The target is a NifU-like protein from the Terrabacteria group.

Target sequence: MSYGNIENLYRQVIMDHYKTPRNKGLKNDDENYINVHIKNPTCGDDITIQVKIKDNIIEDVKHDGTGCSISMSAASVMTETIKGKKTDEALKIMTNYVNMVKGDDFDEELEMGDAMVYQGVSQFPARFKCATIAWKALNKAIEKSKE

Starting minibinder sequence: GPSRREIRAFLEALASPRMFMATLDPLDAVQAEIRRLEAAGRPDEREIERYERMKEGLFSFFYGVMDALRALQ

In silico complex, binder last:
Amino acid sequence: MSYGNIENLYRQVIMDHYKTPRNKGLKNDDENYINVHIKNPTCGDDITIQVKIKDNIIEDVKHDGTGCSISMSAASVMTETIKGKKTDEALKIMTNYVNMVKGDDFDEELEMGDAMVYQGVSQFPARFKCATIAWKALNKAIEKSKE
Amino acid sequence: GPSRREIRAFLEALASPRMFMATLDPLDAVQAEIRRLEAAGRPDEREIERYERMKEGLFSFFYGVMDALRALQ
């Protein structure tokens, strides 16, 4: 491994996704989107995730809401990470991501894209819920798709 | 003046994990104040713009530090 400082990389990715969020903005007129609204009263996060699932493939993901910089950037990263993935693959990524954020053992070889940068959050337990709220909403959306 | 090594050490301290998280706290506070002002019955547009400029200043500070570190590599 010869690339530079991982800590510098994670900060830039987090700030980029906070300043310029991807997939932000809800689709209001499409019944094919599953909507999940989730709040975290501790940090004031209030986020809505929309997921379009067809044949167990996540075709599109949108988000909107208010929250701290970690939760807003993590939502943006989540949408890029799982868009185009099968639902069971997205759940594997989610479980691995949550383990990583909490500082537990995780699969470093599982491809998680920019989500890997949130490994640095494990040093800041007060931010764990912020980093995971969008992924919890994704889980609920996938559960609803199976009903 | 300071050597390249000393300049790098200073910039790395500003970009440290602790200082980065300290940058996020004021960003969160500025954004929360913008939301509060926007939700007021008579939104104070001048004050909202002042907080928007503070937010842009914090972004510029962070990206400036990162750009300077990149230039030293």
């Amino acid at each position: 491994m010869s690339y530079g400082n991982i800590e510098n990389l994670y900060r830039q990715v987090i700030m980029d996704h906070y300043k310029t969020p991807r997939n932000k903005g809800l689709k209001n007129d499409d019944e094919n989107y599953i909507n999940v609204h989730i709040k975290n009263p501790t940090c004031g996060d209030d986020i809505t995730i929309q997921v379009k699932i067809k044949d167990n493939i996540i075709e599109d993901v949108k988000h909107d809401g208010t929250g701290c910089s970690i939760s807003m950037s993590a939502a943006s990263v989540m949408t890029e990470t799982i868009k185009g993935k099968k639902t069971d693959e997205a759940l594997k990524i989610m479980t691995n991501y949550v383990n990583m954020v909490k500082g537990d053992d995780f699969d470093e070889e599982l491809e998680m894209g920019d989500a890997m940068v949130y490994q640095g959050v494990s040093q800041f337990p007060a931010r764990f819920k912020c980093a995971t709220i969008a992924w919890k909403a994704l889980n609920k959306a996938i559960e609803k798709s199976k009903e | 003046g300071p050597s390249r090594r000393e300049i790098r050490a200073f910039l790395e301290a500003l970009a440290s994990p602790r200082m980065f998280m300290a940058t996020l706290d004021p960003l969160d506070a500025v954004q929360a104040e913008i939301r509060r002002l926007e939700a007021a019955g008579r939104p104070d547009e001048r004050e909202i713009e002042r907080y928007e400029r503070m937010k842009e200043g914090l972004f510029s500070f962070f990206y400036g530090v990162m750009d300077a570190l990149r230039a030293l590599q």

All structures here are models, and the effects on binding are estimates drawn from them that no experiment has tested.

## Glu56 to aspartate

The mutation E56D, in the binder's third helix, leaves predicted binding essentially unchanged. Glu56 forms a salt bridge with the target's Lys19, whereas aspartate, with the same charge on a shorter side chain, makes no steady contact. Elsewhere, the binder's Met21 gains packing against the target's Ile70 and Val121. The salt bridge appears dispensable, although that new packing could mask a cost. The parent sequence keeps Glu56.

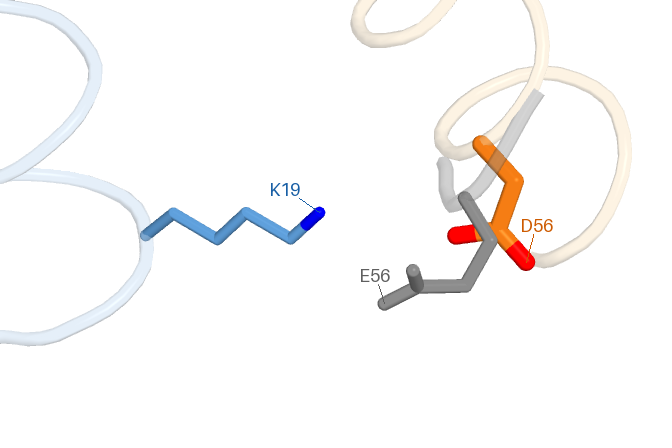
E56D beside the target's Lys19, with the old side chain in gray, the new one in orange and target residues in blue. In every panel, a dashed line is a polar contact in that particular model; the text follows the consensus of the predictions, so the two can differ.

## Arg35 to serine

With R35S, in the second helix, the mutant scores about level with the parent sequence. Arg35 rests against Thr66 on a strand of the target, and the much smaller serine gives up this contact. The packing of the long, flexible arginine therefore seems to contribute little. The mutation is not adopted.

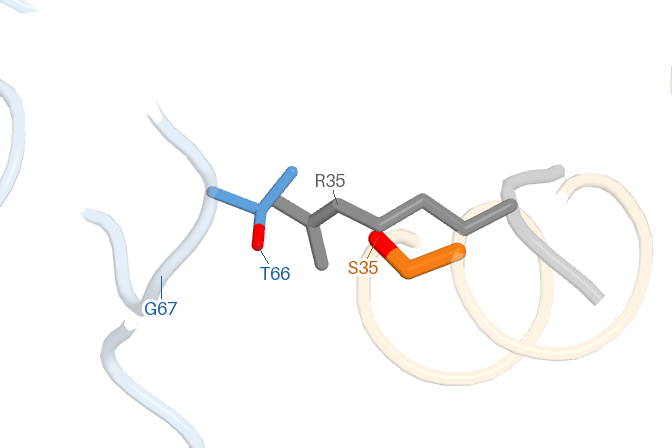
R35S with the target's Thr66 and Gly67.

## Thr23 to phenylalanine

Predicted affinity rises with T23F. Thr23, in the second helix, has no steady contact with the target, but the phenylalanine ring reaches the target's Met15, while the binder's Tyr63 stops packing on that residue. Methionine's flexible, sulfur-containing side chain is a good partner for aromatic rings, and the gain probably comes from covering this nonpolar surface more effectively. This mutant becomes the parent sequence.

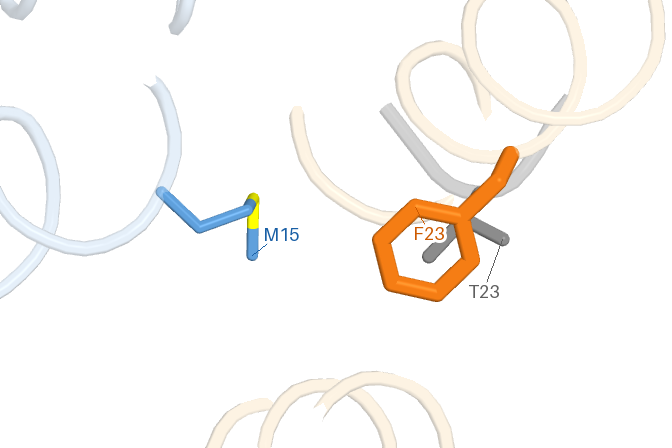
T23F with the target's Met15.

## Met21 to leucine

The M21L mutant scores below the parent sequence. From the second helix, Met21 lies against a hydrophobic patch formed by the target's Ile70, Val121 and Phe124, and leucine touches only Phe124. Both side chains are nonpolar, so the difference is probably one of shape: the shorter, branched leucine may adapt less well to this surface. Met21 stays.

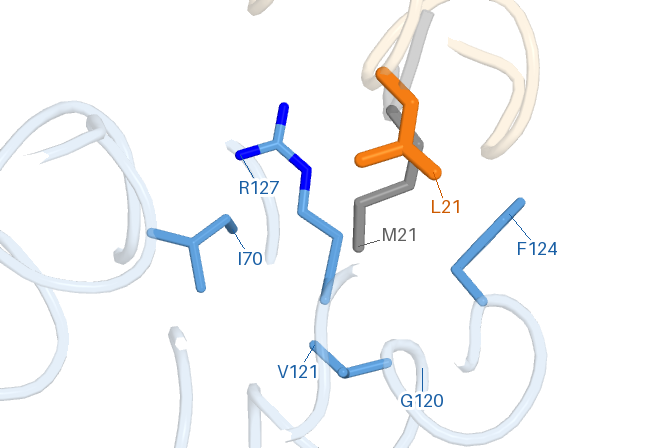
M21L among the target's Ile70, Gly120, Val121, Phe124 and Arg127.

## Val65 to isoleucine

V65I makes no appreciable difference to predicted binding. Neither valine nor isoleucine at this position in the third helix holds a contact with the target, so the added carbon apparently finds nothing to pack against. The parent sequence remains as it is.

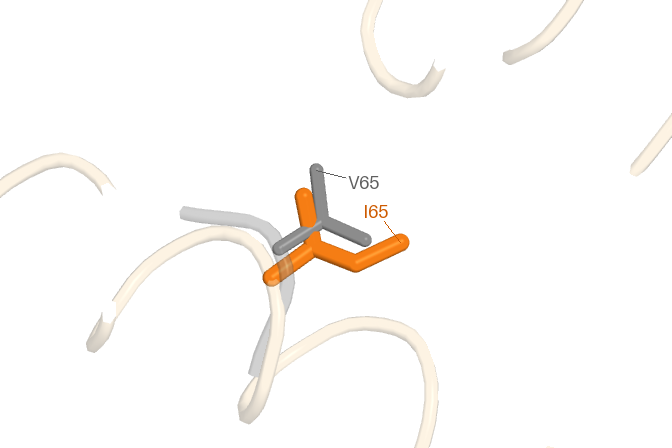
V65I, with no target residue near enough to be drawn.

## Asp28 to phenylalanine

Predicted affinity falls sharply with D28F. Asp28, in the second helix, packs against the target's Cys68, hydrogen-bonds to both the backbone and the side chain of Ser69, and forms a salt bridge with Arg127. Phenylalanine offers neither the charge nor the oxygen atoms that these polar interactions need, and the mutant cannot be placed on the target with confidence. Loss of this network is the likely cause, and Asp28 is retained.

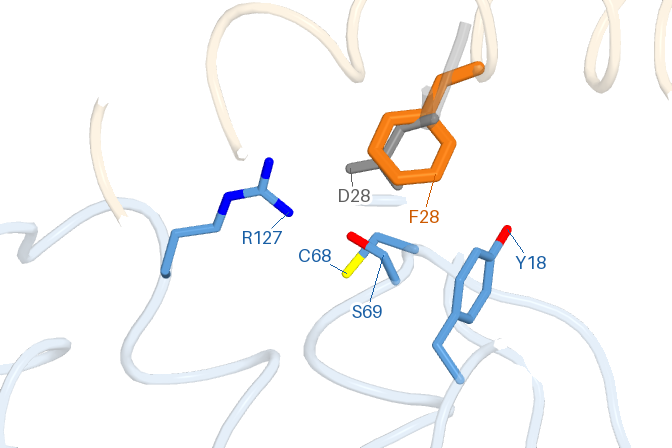
D28F laid onto the parent's pose, with the target's Tyr18, Cys68, Ser69 and Arg127.

## Gln31 to aspartate

Q31D reduces predicted binding. Gln31, in the second helix, only grazes the target's Tyr18, whereas aspartate forms a hydrogen bond with it, so the contacts alone do not explain the loss. One possibility is that the bond fails to repay the cost of drawing a charged group away from water. The mutation is set aside.

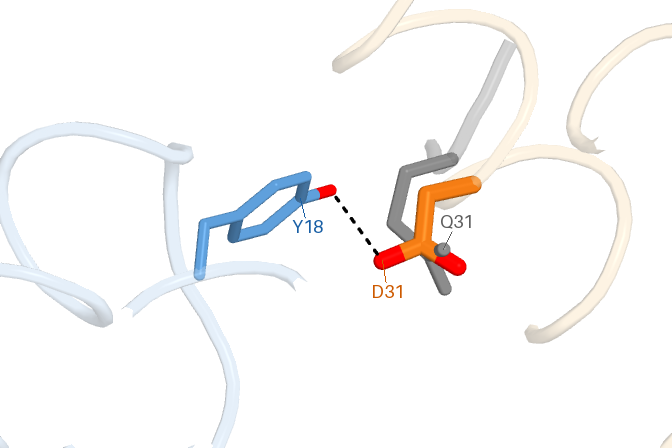
Q31D with the target's Tyr18.

## Leu27 to isoleucine

With L27I, predicted affinity falls. Both isomers pack from the second helix against the target's Met15 and Tyr18. The mutant even adds packing elsewhere, between the binder's Tyr63 and the target's Met15 and Asp16, and between the binder's Met66 and the target's Asn8. These contacts do not account for the decline. Isoleucine branches closer to the backbone and is less favorable in a helix, which may make it a poorer fit. The parent sequence keeps Leu27.

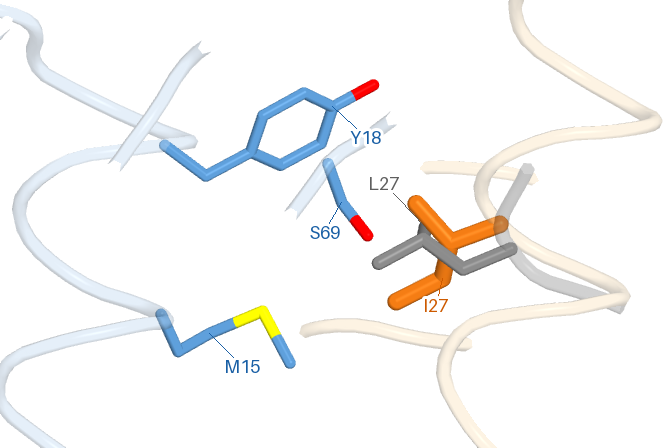
L27I with the target's Met15, Tyr18 and Ser69.

## Asp28 to valine

The D28V mutant scores far below the parent sequence, and its position on the target becomes uncertain. Valine is close to aspartate in size but cannot reproduce its side-chain bonds to the target's Ser69 and Arg127. This suggests that bulk alone was not the trouble with phenylalanine. Valine is not carried forward.

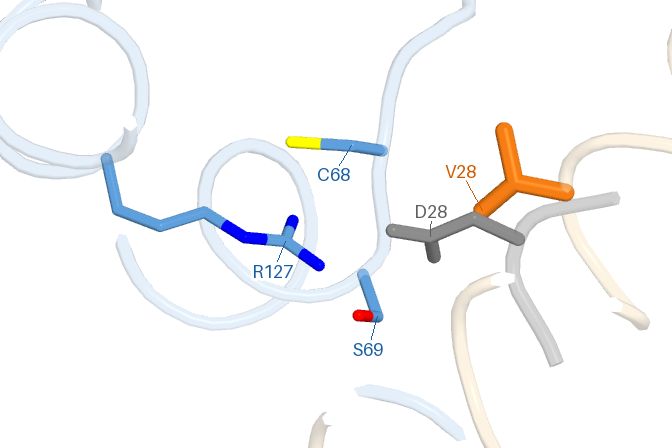
D28V laid onto the parent's pose, with the target's Cys68, Ser69 and Arg127.

## Asp28 to leucine

Predicted binding is greatly reduced by D28L, and again no reliable model of the complex emerges. Leucine branches at the same point as aspartate, but carries methyl groups in place of the oxygens that engage the target's Ser69 and Arg127. Since small, medium and large nonpolar side chains all fare badly, the polar chemistry of the carboxylate appears to be what this site requires. Asp28 stays.

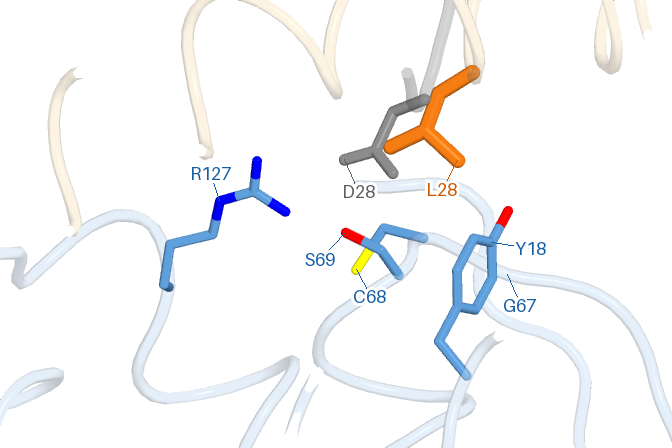
D28L laid onto the parent's pose, with the target's Tyr18, Gly67, Cys68, Ser69 and Arg127.

## Leu24 to phenylalanine

L24F brings a large fall in predicted affinity. Leu24 packs against the target's Ile70 and lies one helical turn from the binder's Asp28. The mutant has no dependable binding pose, so its contacts cannot be read. A plausible inference is that the space is already filled by leucine and cannot accommodate a larger, rigid ring. Leu24 is kept.

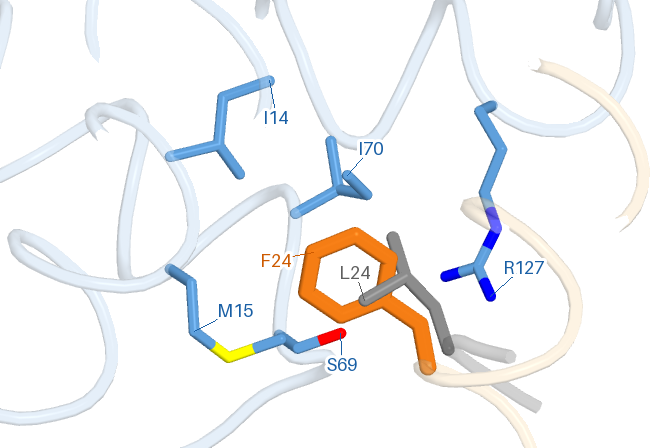
L24F among the target's Ile14, Met15, Ser69, Ile70 and Arg127.

## Met21 to glutamate

M21E lowers predicted affinity. Glutamate still touches the target's Phe124 and forms a salt bridge with Arg127, and the binder's Pro17 also comes to rest on Phe124. However, methionine's contacts with the target's Ile70 and Val121 disappear. A carboxylate probably suits this hydrophobic patch poorly, and the new ion pair may add little because the binder's Asp25 and Asp28 already pair with Arg127. The parent sequence retains Met21.

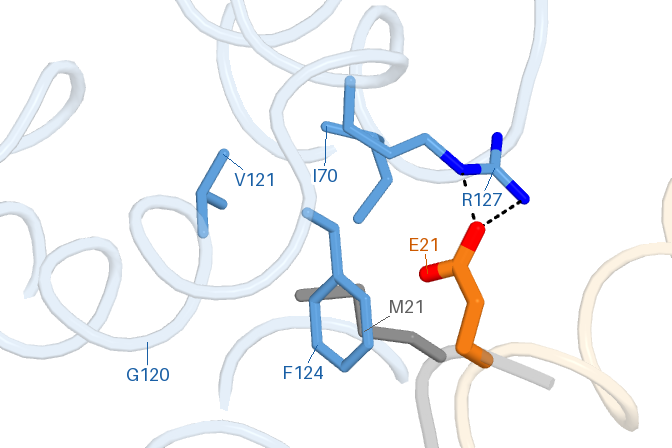
M21E among the target's Ile70, Gly120, Val121, Phe124 and Arg127.

## Phe59 to tyrosine

Predicted binding is about the same after F59Y. Phe59, in the third helix, packs against the target's Met15, Tyr18 and Lys19, and tyrosine keeps the contacts with Met15 and Lys19. Elsewhere, the binder's Asp28 gains packing on the target's Ser69, while the binder's Tyr63 loses its hydrogen bond to the backbone of the target's Asp16. Either ring seems to serve, with no evident benefit from the hydroxyl, and Phe59 remains.

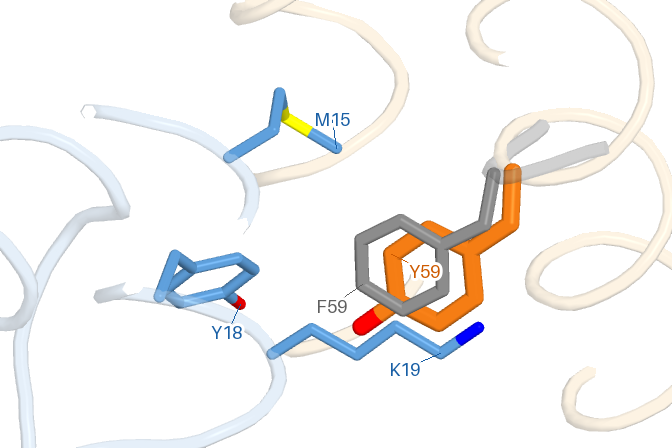
F59Y with the target's Met15, Tyr18 and Lys19.

## Glu12 to glutamine

The E12Q mutant scores much like the parent sequence. This position in the binder's first helix makes no steady contact with the target as either glutamate or glutamine, so its negative charge appears to matter little for recognition. The mutation is not taken up.

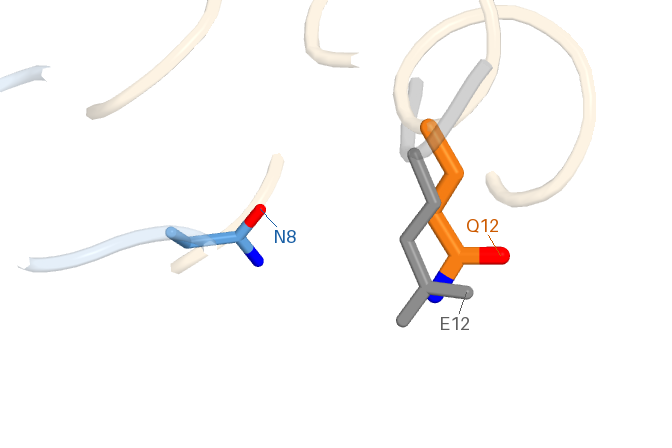
E12Q with the target's Asn8.

## Pro26 to threonine

P26T improves predicted binding. Neither residue holds a contact with the target, and the only new packing is between the binder's Pro17 and the target's Phe124, so the effect is presumably indirect. Pro26 lies within the second helix, where its lack of a backbone NH interrupts helical hydrogen bonding. Threonine restores that group and may let the helix, which carries Leu24, Leu27 and Asp28, settle better against the target. The mutant, now bearing T23F and P26T, becomes the parent sequence.

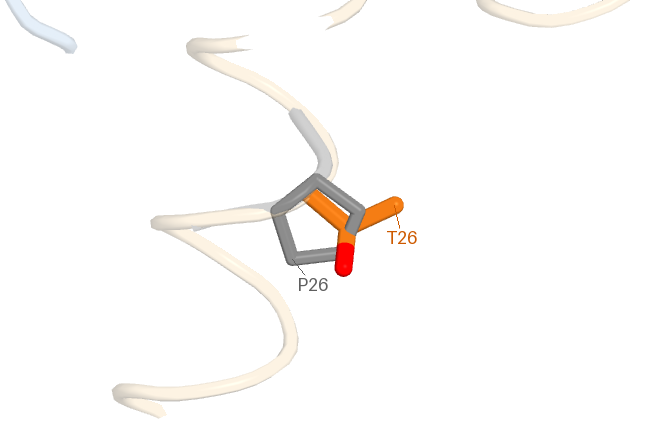
P26T, with no target residue close enough to be shown.

## Met21 to leucine alongside Thr26

In the new parent sequence, M21L reduces predicted binding. Here Met21 packs only on the target's Phe124, while leucine touches both Phe124 and Arg127. Lost contacts therefore cannot explain this result, and they may not be the whole explanation for the earlier leucine mutant. The repeated preference for methionine suggests that how the side chain fits matters more than how many residues it touches. Met21 is retained.

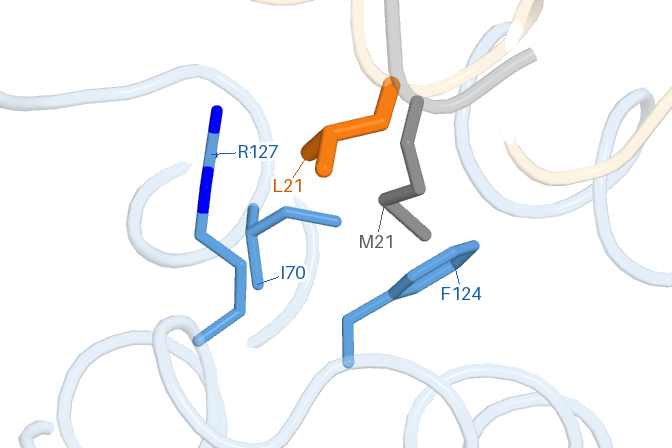
M21L with the target's Ile70, Phe124 and Arg127.

## Arg70 to alanine

R70A leaves predicted affinity roughly where it was. The binder's Arg70, near the end of the third helix, hydrogen-bonds to the target's Gln12. Alanine loses this bond, while the binder's Met66 gains packing on Gln12. Either the bond is worth little or the new packing compensates for it. The parent sequence keeps Arg70.

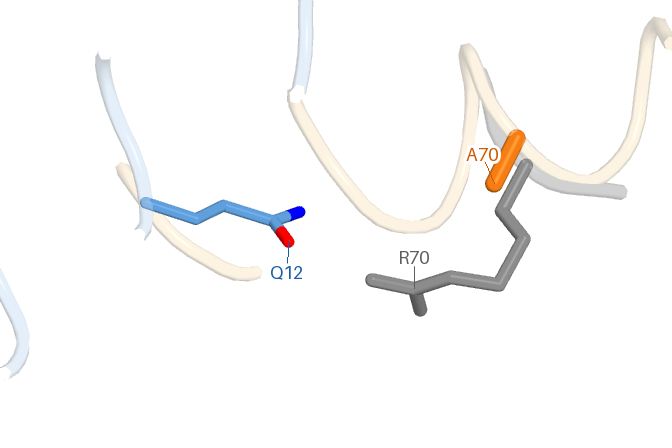
R70A with the target's Gln12.

## Val65 to glutamine

With V65Q, predicted affinity rises. Valine makes no steady contact, whereas glutamine hydrogen-bonds to the target's Arg11, which in turn loses its bond to the backbone of the binder's Ala15. The exchange appears favorable, perhaps because a flexible amide can present its oxygen to the arginine at a better angle. Isoleucine, which made no difference here, has no such acceptor. V65Q joins T23F and P26T in the parent sequence.

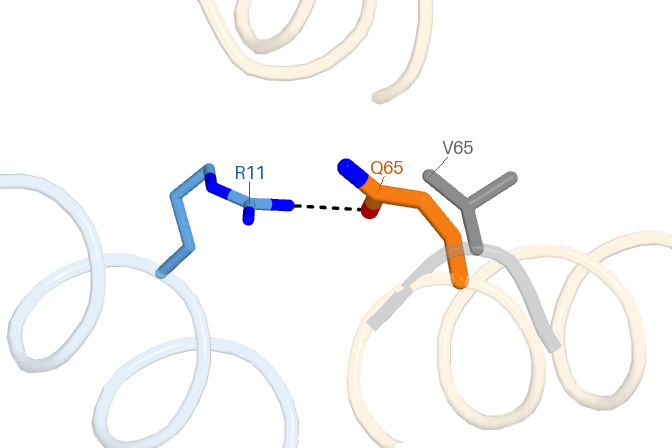
V65Q with the target's Arg11.

## Gln65 to tryptophan

The Q65W mutant scores below the parent sequence. Tryptophan only brushes the target's Arg11, and glutamine's hydrogen bond is lost. The binder's Ala15 recovers its backbone bond to Arg11 but no longer packs against it. Together with the valine and isoleucine results, this suggests that the position rewards a hydrogen-bond acceptor rather than nonpolar bulk. Gln65 stays.

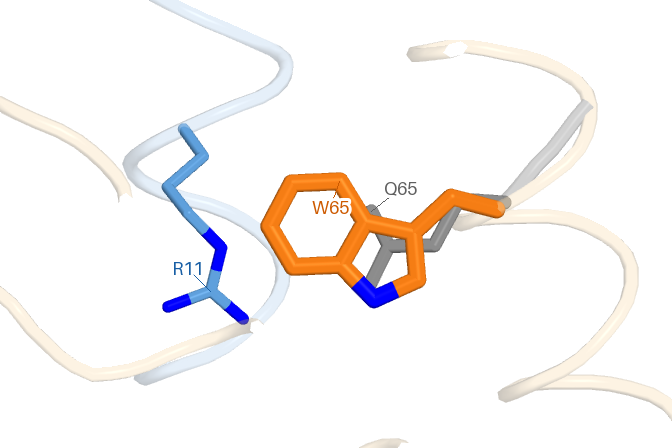
Q65W with the target's Arg11.

## The resulting design

The best design carries T23F, P26T and V65Q. Its predicted binding is greatly improved over that of the starting sequence, and its interface is modeled with confidence.

Final sequence: GPSRREIRAFLEALASPRMFMAFLDTLDAVQAEIRRLEAAGRPDEREIERYERMKEGLFSFFYGQMDALRALQ

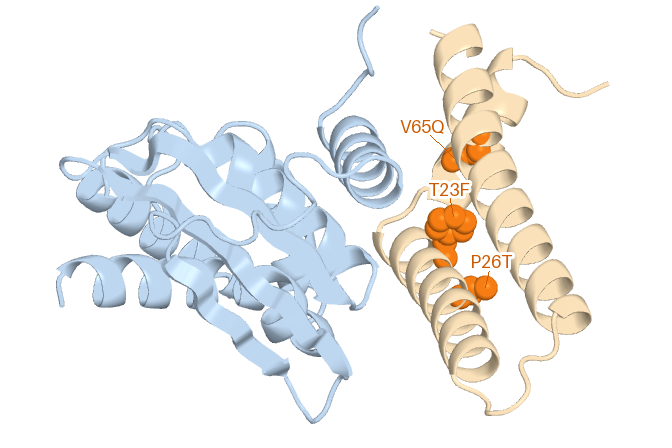
The whole final complex, with the target in pale blue, the binder in pale orange and the side chains that differ from the start as orange spheres.

## What the target asks of a binder

The predictions favor a polar anchor beside closely fitted hydrophobic packing. The anchor is the binder's Asp28, whose carboxylate engages the target's Ser69 and Arg127, with the binder's Asp25 also pairing with that arginine. Every nonpolar replacement tried at position 28 causes a large predicted loss.

The packing centers on the target's Met15, which is surrounded by the binder's Phe20, Phe23, Leu27, Phe59 and Phe62. Phenylalanine is preferred to threonine at position 23 and leucine to isoleucine at 27, while either phenylalanine or tyrosine suits 59. Phe20 and Phe62 were not varied, so their importance is inferred from contacts alone. Nearby, the target's Ile70 calls for leucine rather than a bulky ring at binder position 24, and its Phe124 is better matched by methionine at 21 than by leucine or glutamate.

Beyond this core, the models favor glutamine at binder position 65 to accept a hydrogen bond from the target's Arg11, and threonine over proline at 26, probably for the sake of the helix. Binder positions 12, 35, 56 and 70 tolerate the changes tried. Tryptophan at 65 is best avoided, as are acidic residues at 21 and 31, where predicted affinity falls despite a new salt bridge or hydrogen bond.